# Nanobody mutations against the ubiquitin-like modifier HUB1

The surface that the nanobody covered on HUB1, a ubiquitin-like modifier from Sordariales, took in one face of a helix and the strands beside it. Methionine, valine and proline gave it a hydrophobic character, with lysine and glutamine among them. All structures and binding changes here came from a computational model judging predicted interfaces, and none was measured.

Target sequence: MIIVTVNDRLGTKAQIPALPSDTIKQFKVMVAMKIGREPHEILLKRQGERPFKDILTLSEYGISNGVQIDLEVDAGD

Starting nanobody: QVQLVESGGGLVQAGGSLRLSCAASGSISSNNFSGWYRQAPGKERELVAAINGGGGAHYADSVKGRFTISRDNAKNTVYLQMNSLKPEDTAVYYCNFIEFYYSGGIETPESYWGKGTPVTVSS

Folding the sequences together gives this model.
Amino acid sequence: MIIVTVNDRLGTKAQIPALPSDTIKQFKVMVAMKIGREPHEILLKRQGERPFKDILTLSEYGISNGVQIDLEVDAGD
Amino acid sequence: QVQLVESGGGLVQAGGSLRLSCAASGSISSNNFSGWYRQAPGKERELVAAINGGGGAHYADSVKGRFTISRDNAKNTVYLQMNSLKPEDTAVYYCNFIEFYYSGGIETPESYWGKGTPVTVSS
Repeated sequence: MIIVTVNDRLGTKAQIPALPSDTIKQFKVMVAMKIGREPHEILLKRQGERPFKDILTLSEYGISNGVQIDLEVDAGD
Repeated sequence: QVQLVESGGGLVQAGGSLRLSCAASGSISSNNFSGWYRQAPGKERELVAAINGGGGAHYADSVKGRFTISRDNAKNTVYLQMNSLKPEDTAVYYCNFIEFYYSGGIETPESYWGKGTPVTVSS
């Protein structure tokens, strides 16, 4: 079990439990459950990079315990 | 301290059903996650289902439509109803509770694991 921090530009900061073998798709569901959103509203990325691909795993992106990644929430307006 | 006691595992024929239970002792915050993970021999532990304190649930693609996670907050118990079982569901199933404690504006996660309950699905 690892703990990953997601942080948006509006001050939302959440710690999300995960396994390194979780896909980004599965991880987005855990993030959505924590912050009260839907998984399709969430993009995850590193600063200045493209959003993570749903089919890859946390370990494939080098995401380990204590890593902080960027959260973008689609305003949907 | 939180202690987890799993029950309900065993041997079942393919197409059958089992219901796993995971009872937590001690004080549980309303802002916790609970879940079931499984580990087959030679494989990494994988998430099967998760549920938050408000009842929102997530499932691995391999079990959607067959498994249902539920939670009884009054009993601090999480259930996994496993229907239409397949031989590939054979694994040791572990329950997990994650408590989030807030002190001085700092969120501190603590993770608790059960010892595992073996499930064998015969063809």

Residues were numbered sequentially along each chain, without an antibody numbering scheme, and every mutation was in the binder.

At the start, binder F33, A50, N52 and H58 covered target V29, M30, M33 and K34 on the helix. In CDR3, I98 and P109 lay over target I3, Q15 and P17, while F100 rested against target K34 and E107 formed a salt bridge with it. This nanobody was the first working design.

## Design 1: G56I+A57T+I98V

Versus the starting nanobody, G56I+A57T+I98V was predicted to bind better. In CDR2, I56 only grazed target M33, as the glycine had, and T57 came just within reach of it. The shorter V98 in CDR3 still sat against target P17. Such small contact changes did not explain the gain. All three mutations entered the working design.

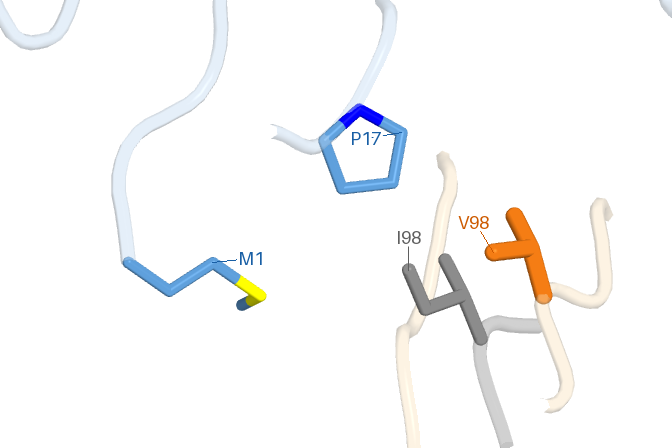
I98V beside target M1 and P17, with the old side chain gray, the new one orange and target residues blue. Only one of the repeated predictions is pictured each time, with dashes for its possible hydrogen bonds; a bond that most other predictions lack is treated as absent in the text.

## Design 2: F33W+T57V+N96R

With F33W+T57V+N96R, the modelled binder held the target about as firmly as the working design did. The larger W33 in CDR1 covered target M30 and M33 as phenylalanine had, and V57 remained marginal. R96 traded a light touch on target M30 for a hydrogen bond to the target P17 backbone, and binder I56 settled against target M33 and G36. The added contacts brought no clear benefit, and the mutations were dropped.

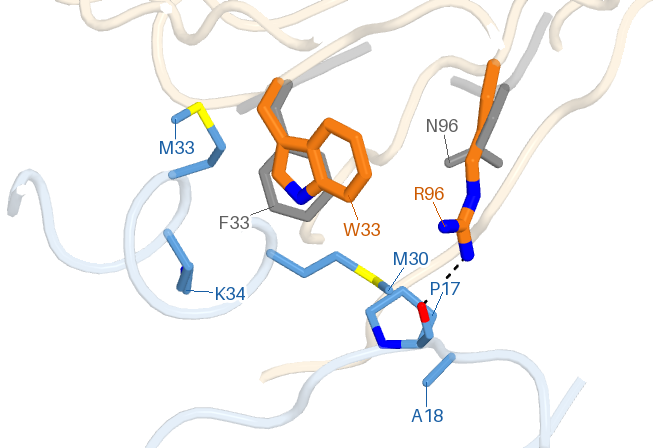
F33W and N96R with target P17, M30, M33 and K34.

## Design 3: F100W+P109V

Our model suggested that F100W+P109V greatly enhanced recognition of the target. Binder F100 had leaned only on target K34. W100 kept that contact, reached target M30 and hydrogen-bonded to the target Q15 backbone. Tryptophan pairs a broad ring with an NH donor, which plausibly suited a site between hydrophobic helix side chains and exposed strand backbone.

V109 kept the proline's contact with target P17 but left I3 and Q15. Elsewhere, binder V98 met target M30, and the backbones of binder L47 and E107 bonded to target Q26 and Q15, respectively. Both mutations were carried forward, their separate contributions unresolved.

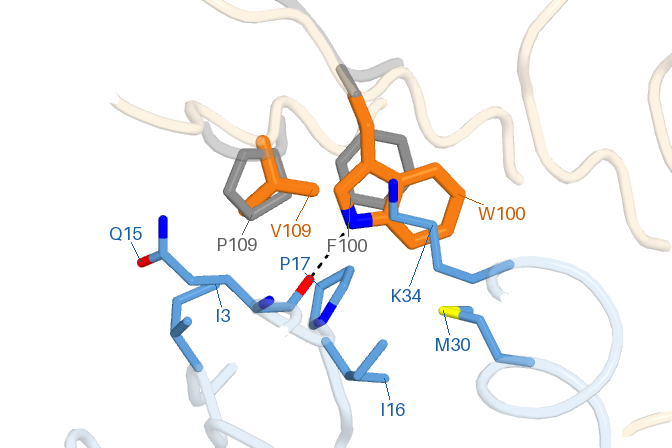
F100W and P109V with target I3, Q15, P17, M30 and K34.

## Design 4: F33L+V98T+W100Y

Under F33L+V98T+W100Y, predicted affinity moved sharply downward. L33 kept the phenylalanine's contacts, and Y100 still bonded to the target Q15 backbone. However, neither the smaller Y100 nor the more polar T98 reached target M30, and binder L47 lost its hold on target Q26 and V29. Poorer burial of M30 may have contributed. The working design stood.

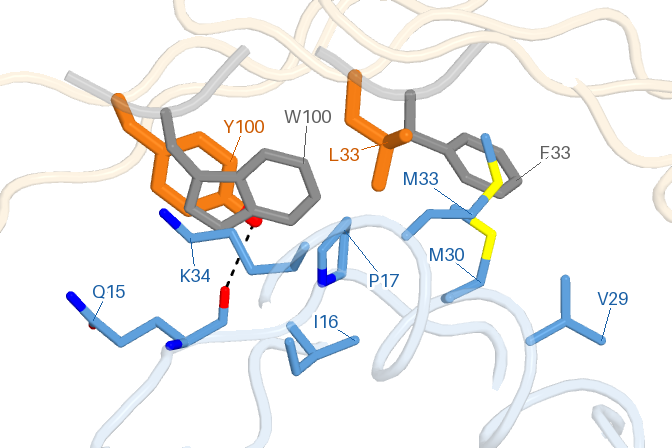
W100Y and F33L with target Q15, M30, M33 and K34.

## Design 5: W100F+Y101S

Given W100F+Y101S, the variant was expected to fall far short of the working design in binding. F100 lay against target P17 and K34, but had no donor for the Q15 backbone and no longer covered M30. Binder N52 also lost its bond to target M33. Position 101 made no stable contact either way, which pointed to the tryptophan, although Y101S might have altered the loop. Neither was kept.

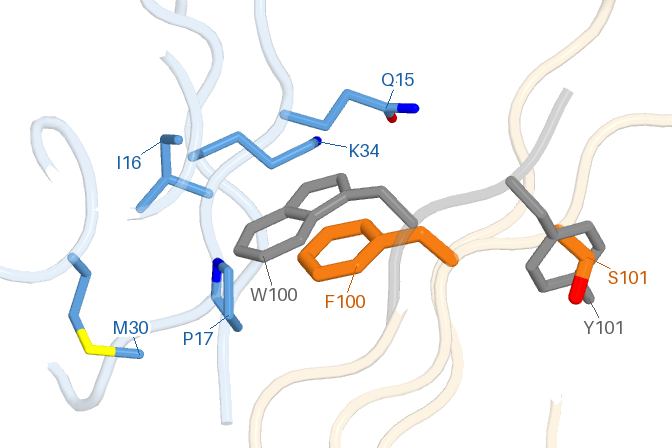
W100F and Y101S with target Q15, P17, M30 and K34.

## Design 6: T57Y+W100Q

Versus the working design, T57Y+W100Q was predicted to bind far worse and was set aside. The model could not place this binder reliably, so its contacts were unknown. Glutamine can donate a hydrogen bond, but lacks the ring that W100 had laid against target M30 and K34. The bulky Y57, replacing a residue at the fringe of target M33, could also have interfered.

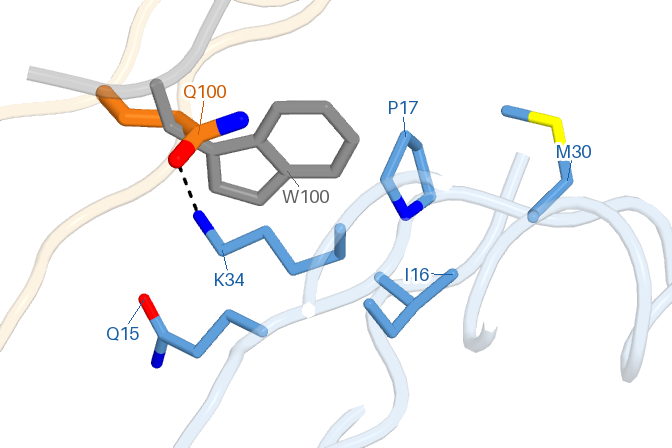
W100Q with target Q15, P17, M30 and K34.

## Design 7: V98I+W100F+V109E

With V98I+W100F+V109E, the binder was predicted to hold the target much less firmly, and no dependable binding position emerged. Besides removing the tryptophan's donor, the set enlarged V98 and put a charge where V109 had met the nonpolar target P17. Any of these might have disturbed CDR3, and none was retained.

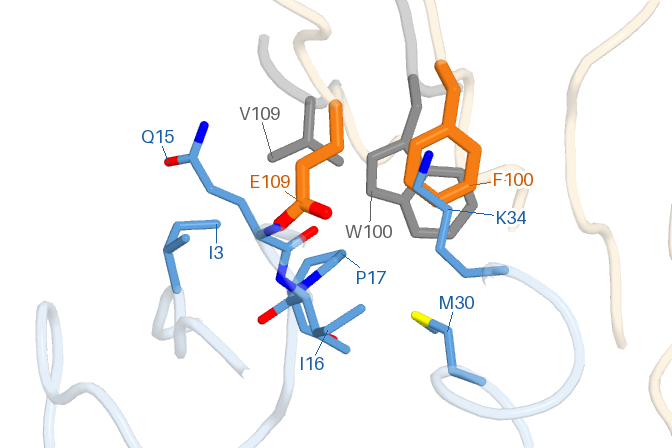
W100F and V109E, with the variant laid onto the earlier design's pose, near target Q15, P17, M30 and K34.

## Design 8: I56G+W100Y+V109P

Our model suggested that I56G+W100Y+V109P strongly hindered recognition of the target. G56 stayed peripheral, and P109 recovered target I3 and Q15. Y100 again bonded to the target Q15 backbone while missing M30, which binder V98 also lost. The backbone bonds from binder L47 and E107 disappeared too. As in design 4, a donor at position 100 seemed insufficient by itself. The set was discarded.

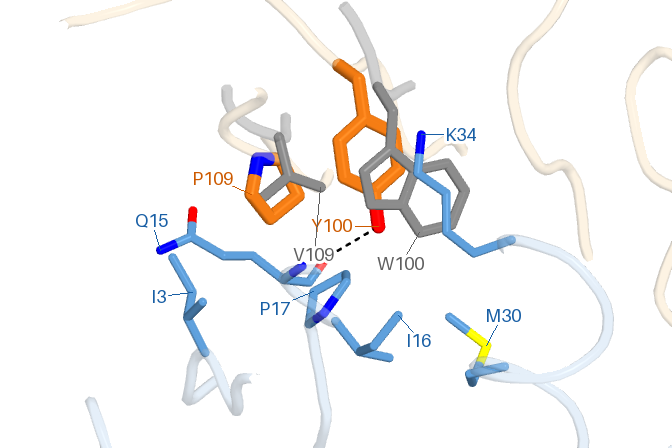
W100Y and V109P with target I3, Q15, P17, M30 and K34.

## Design 9: I56F+W100M+V109F

Under I56F+W100M+V109F, computed affinity fell steeply, and the complex was too uncertain to read. Methionine is hydrophobic but offers neither the flat ring nor the NH that W100 had used. F109 might also have crowded target P17, and F56 added bulk at the rim. The working design was unchanged.

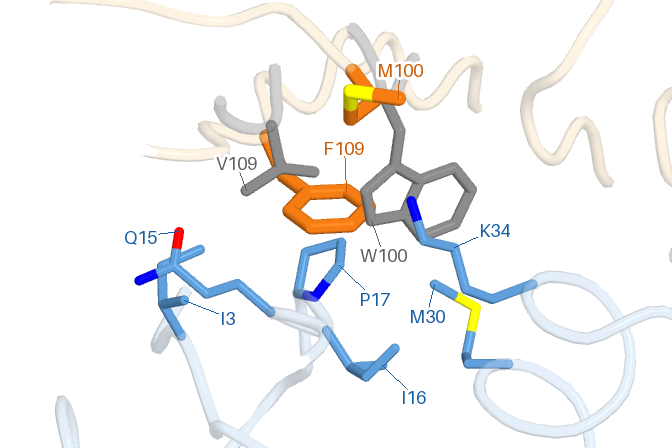
V109F and W100M with target Q15, P17, M30 and K34.

## Design 10: I56T+Y102S+E107A

Given I56T+Y102S+E107A, the variant was expected to trail the working design in binding by a wide margin. Binder E107 had formed a salt bridge with target K34 and hydrogen bonds with target Q15, whereas A107 merely brushed Q15. S102 lost the tyrosine's hydrogen bond to K34, and T56 remained marginal. Stripping the lysine of its polar partners was a plausible cause. Nothing was carried forward.

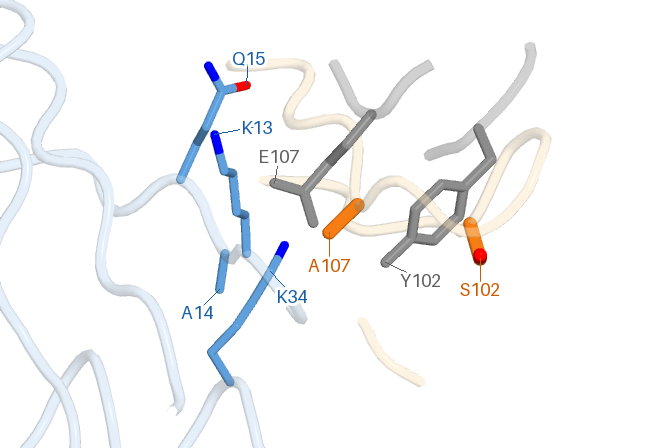
E107A and Y102S with target K13, A14, Q15 and K34.

## Design 11: W100R+E107Q+T108K

Versus the working design, W100R+E107Q+T108K was predicted to bind much more weakly, with no trustworthy arrangement of the complex. The mutations removed the tryptophan, neutralized the salt-bridging glutamate and placed a lysine where T108 had skimmed target Q15. The more positive loop may have been repelled by target K13 and K34. It was not adopted.

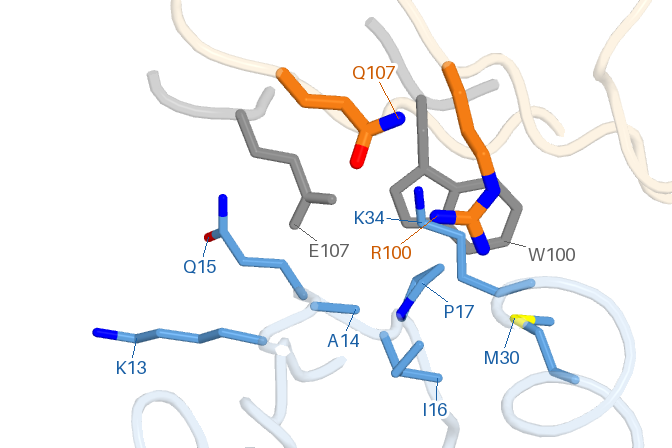
W100R and E107Q, with the variant laid onto the earlier design's pose, near target K13, Q15, M30 and K34.

## Design 12: F33I+A50L+I56M

With F33I+A50L+I56M, the modelled binder held the target less firmly. Each new side chain gained contact: I33 with target K34, L50 with target M30, and M56 more fully with target M33. Yet framework L47 came away from target Q26 and V29. Extra bulk at position 50 may have shifted the binder on the helix, and the set was dropped.

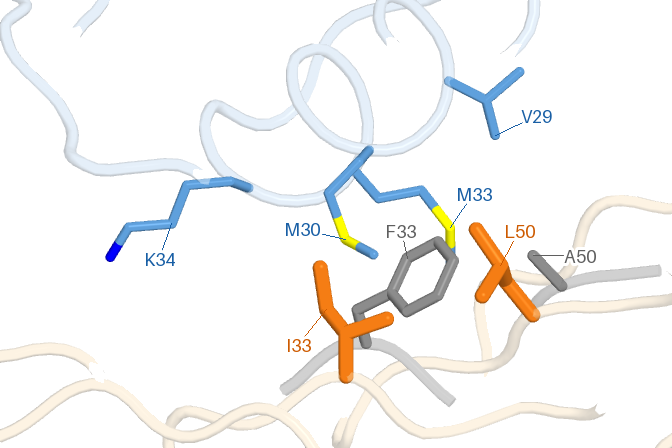
F33I and A50L with target V29, M30, M33 and K34.

## Design 13: F33L+Y102S+E107M

Our model suggested that F33L+Y102S+E107M severely impaired recognition of the target. L33 still covered target M30 and M33. As in design 10, S102 made no lasting contact and the uncharged residue at 107 lost the salt bridge to target K34 and the bonds to Q15. Binder V98 and W100 also slipped off target M30, and a new hydrogen bond from binder N31 to K34 evidently did not compensate. The working design stayed.

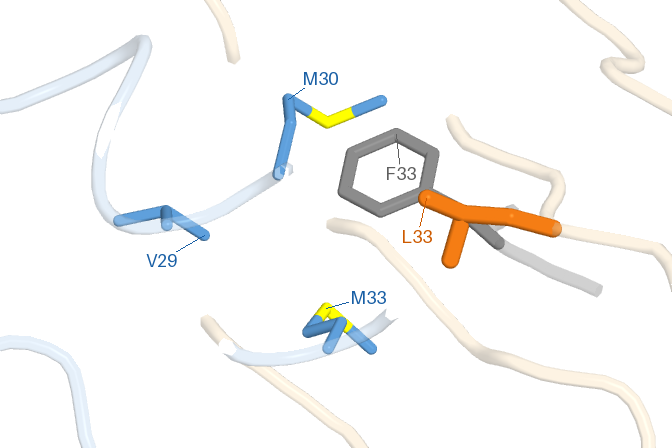
F33L with target V29, M30 and M33.

## Design 14: S34T+Y102L+I106R

Under S34T+Y102L+I106R, predicted affinity moved upward, and all three mutations joined the working design. The contacts did not explain this. Binder positions 34 (CDR1) and 106 (CDR3) had no consistent target partner before or after, and L102 gave up the hydrogen bond to target K34. Binder E107 lost its bond to the target Q15 backbone but kept its own backbone bond and its salt bridge. The Y102 bond thus appeared dispensable, making E107 the likelier source of the losses in designs 10 and 13.

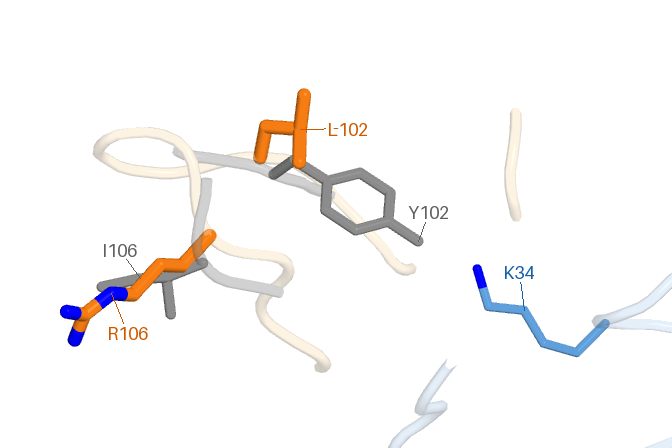
Y102L and I106R with target K34.

## Design 15: N31T+I51F+H58Y

Given N31T+I51F+H58Y, the variant was expected to fall short of the updated working design in binding. T31 and F51 stayed at the margins of target K34 and M33, and Y58 met target V29 as histidine had. Binder E44 and I56 gained packing, but the E107 backbone bond to target Q15 vanished, hinting at an indirect effect on CDR3. The mutations were left out.

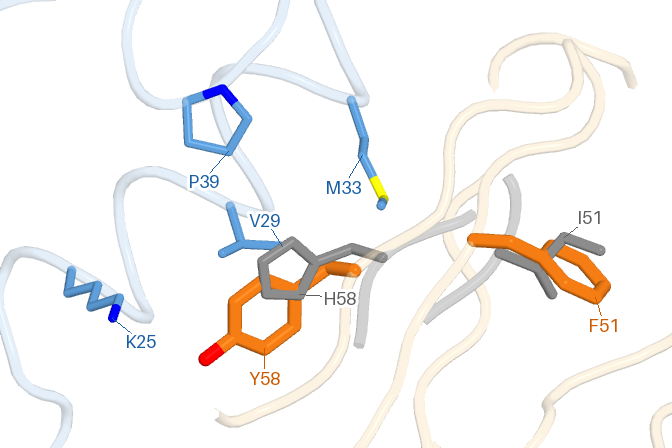
H58Y and I51F with target K25, V29, M33 and P39.

## Design 16: H58A+W100M

Versus the working design, H58A+W100M was predicted to bind far worse, and the model found no reliable placement. Alanine removed the ring that had rested on target V29, while methionine again replaced the tryptophan spanning target Q15, M30 and K34. Losing support in both CDR2 and CDR3 probably explained the decline. Neither mutation was kept.

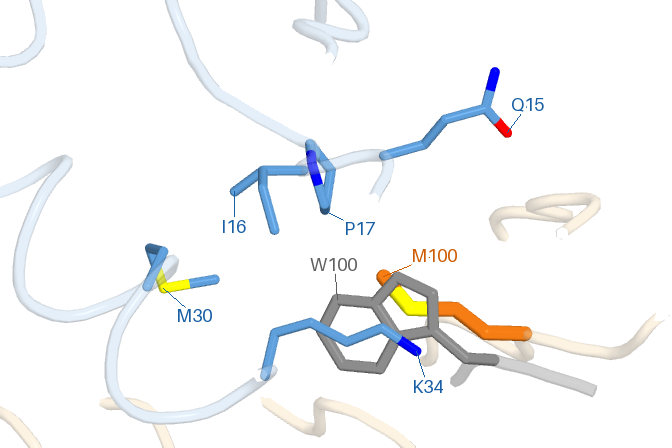
W100M with target Q15, P17, M30 and K34.

## Design 17: N31H+N52T+S111R

With N31H+N52T+S111R, the binder was predicted to hold the target far less firmly. T52 still touched target M33 but, perhaps being too short, lost the asparagine's bond to its backbone. R111 kept the serine's contact with target M1 but left P17, and H31 drifted from target K34. Binder W100 lost target M30, and L47 its bond to target Q26. The set was discarded.

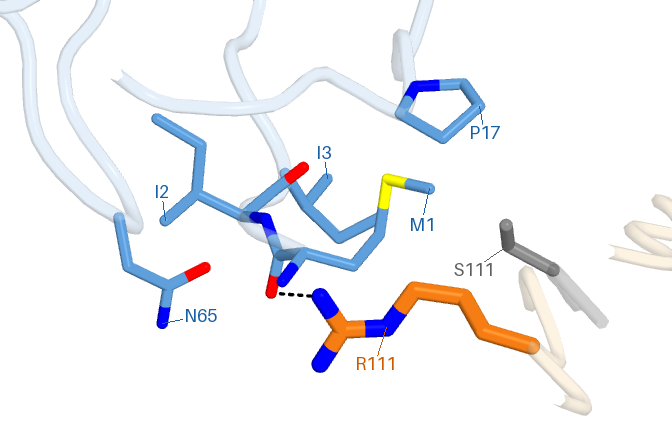
S111R with target M1, I3, P17 and N65.

## The final design

Design 14 was the best overall, with a confidently modelled interface and much stronger predicted binding than the start. It carried S34T+G56I+A57T+I98V+F100W+Y102L+I106R+P109V.

Final nanobody: QVQLVESGGGLVQAGGSLRLSCAASGSISSNNFTGWYRQAPGKERELVAAINGGGITHYADSVKGRFTISRDNAKNTVYLQMNSLKPEDTAVYYCNFVEWYLSGGRETVESYWGKGTPVTVSS

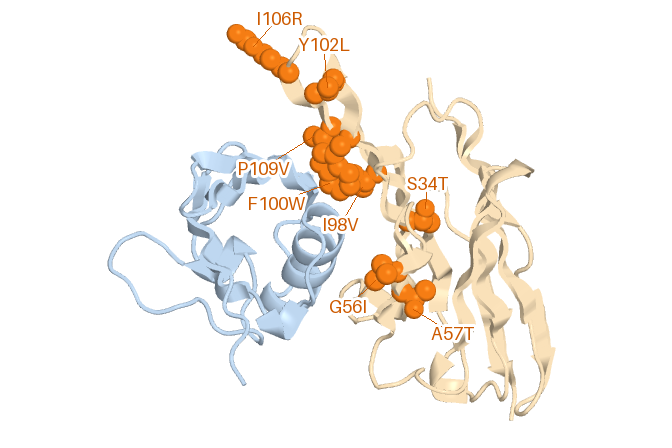
The whole final complex, with the target pale blue, the binder pale orange and side chains that differ from the start as orange spheres.

## What the predictions favored for HUB1

The predictions favored tryptophan at binder position 100, covering target M30 and K34 while bonding to the Q15 backbone. Every design that replaced it fared far worse, though always alongside other mutations. They also favored an acidic E107 opposite target K34, and compact V98 and V109 with a small S111 around target P17.

On the helix, the preferred binder kept an aromatic residue at 33 over target M30 and M33, a small A50, N52 bonding to the M33 backbone, H58 on target V29, and L47 against target Q26 and V29.

The changes to avoid, judging from these combined mutations, were smaller or charged residues at 100, loss of the acid at 107, bulk or charge at 109 and 111, and anything that uncovered target M30 or displaced binder L47. Extra contacts alone did not reliably improve predicted binding.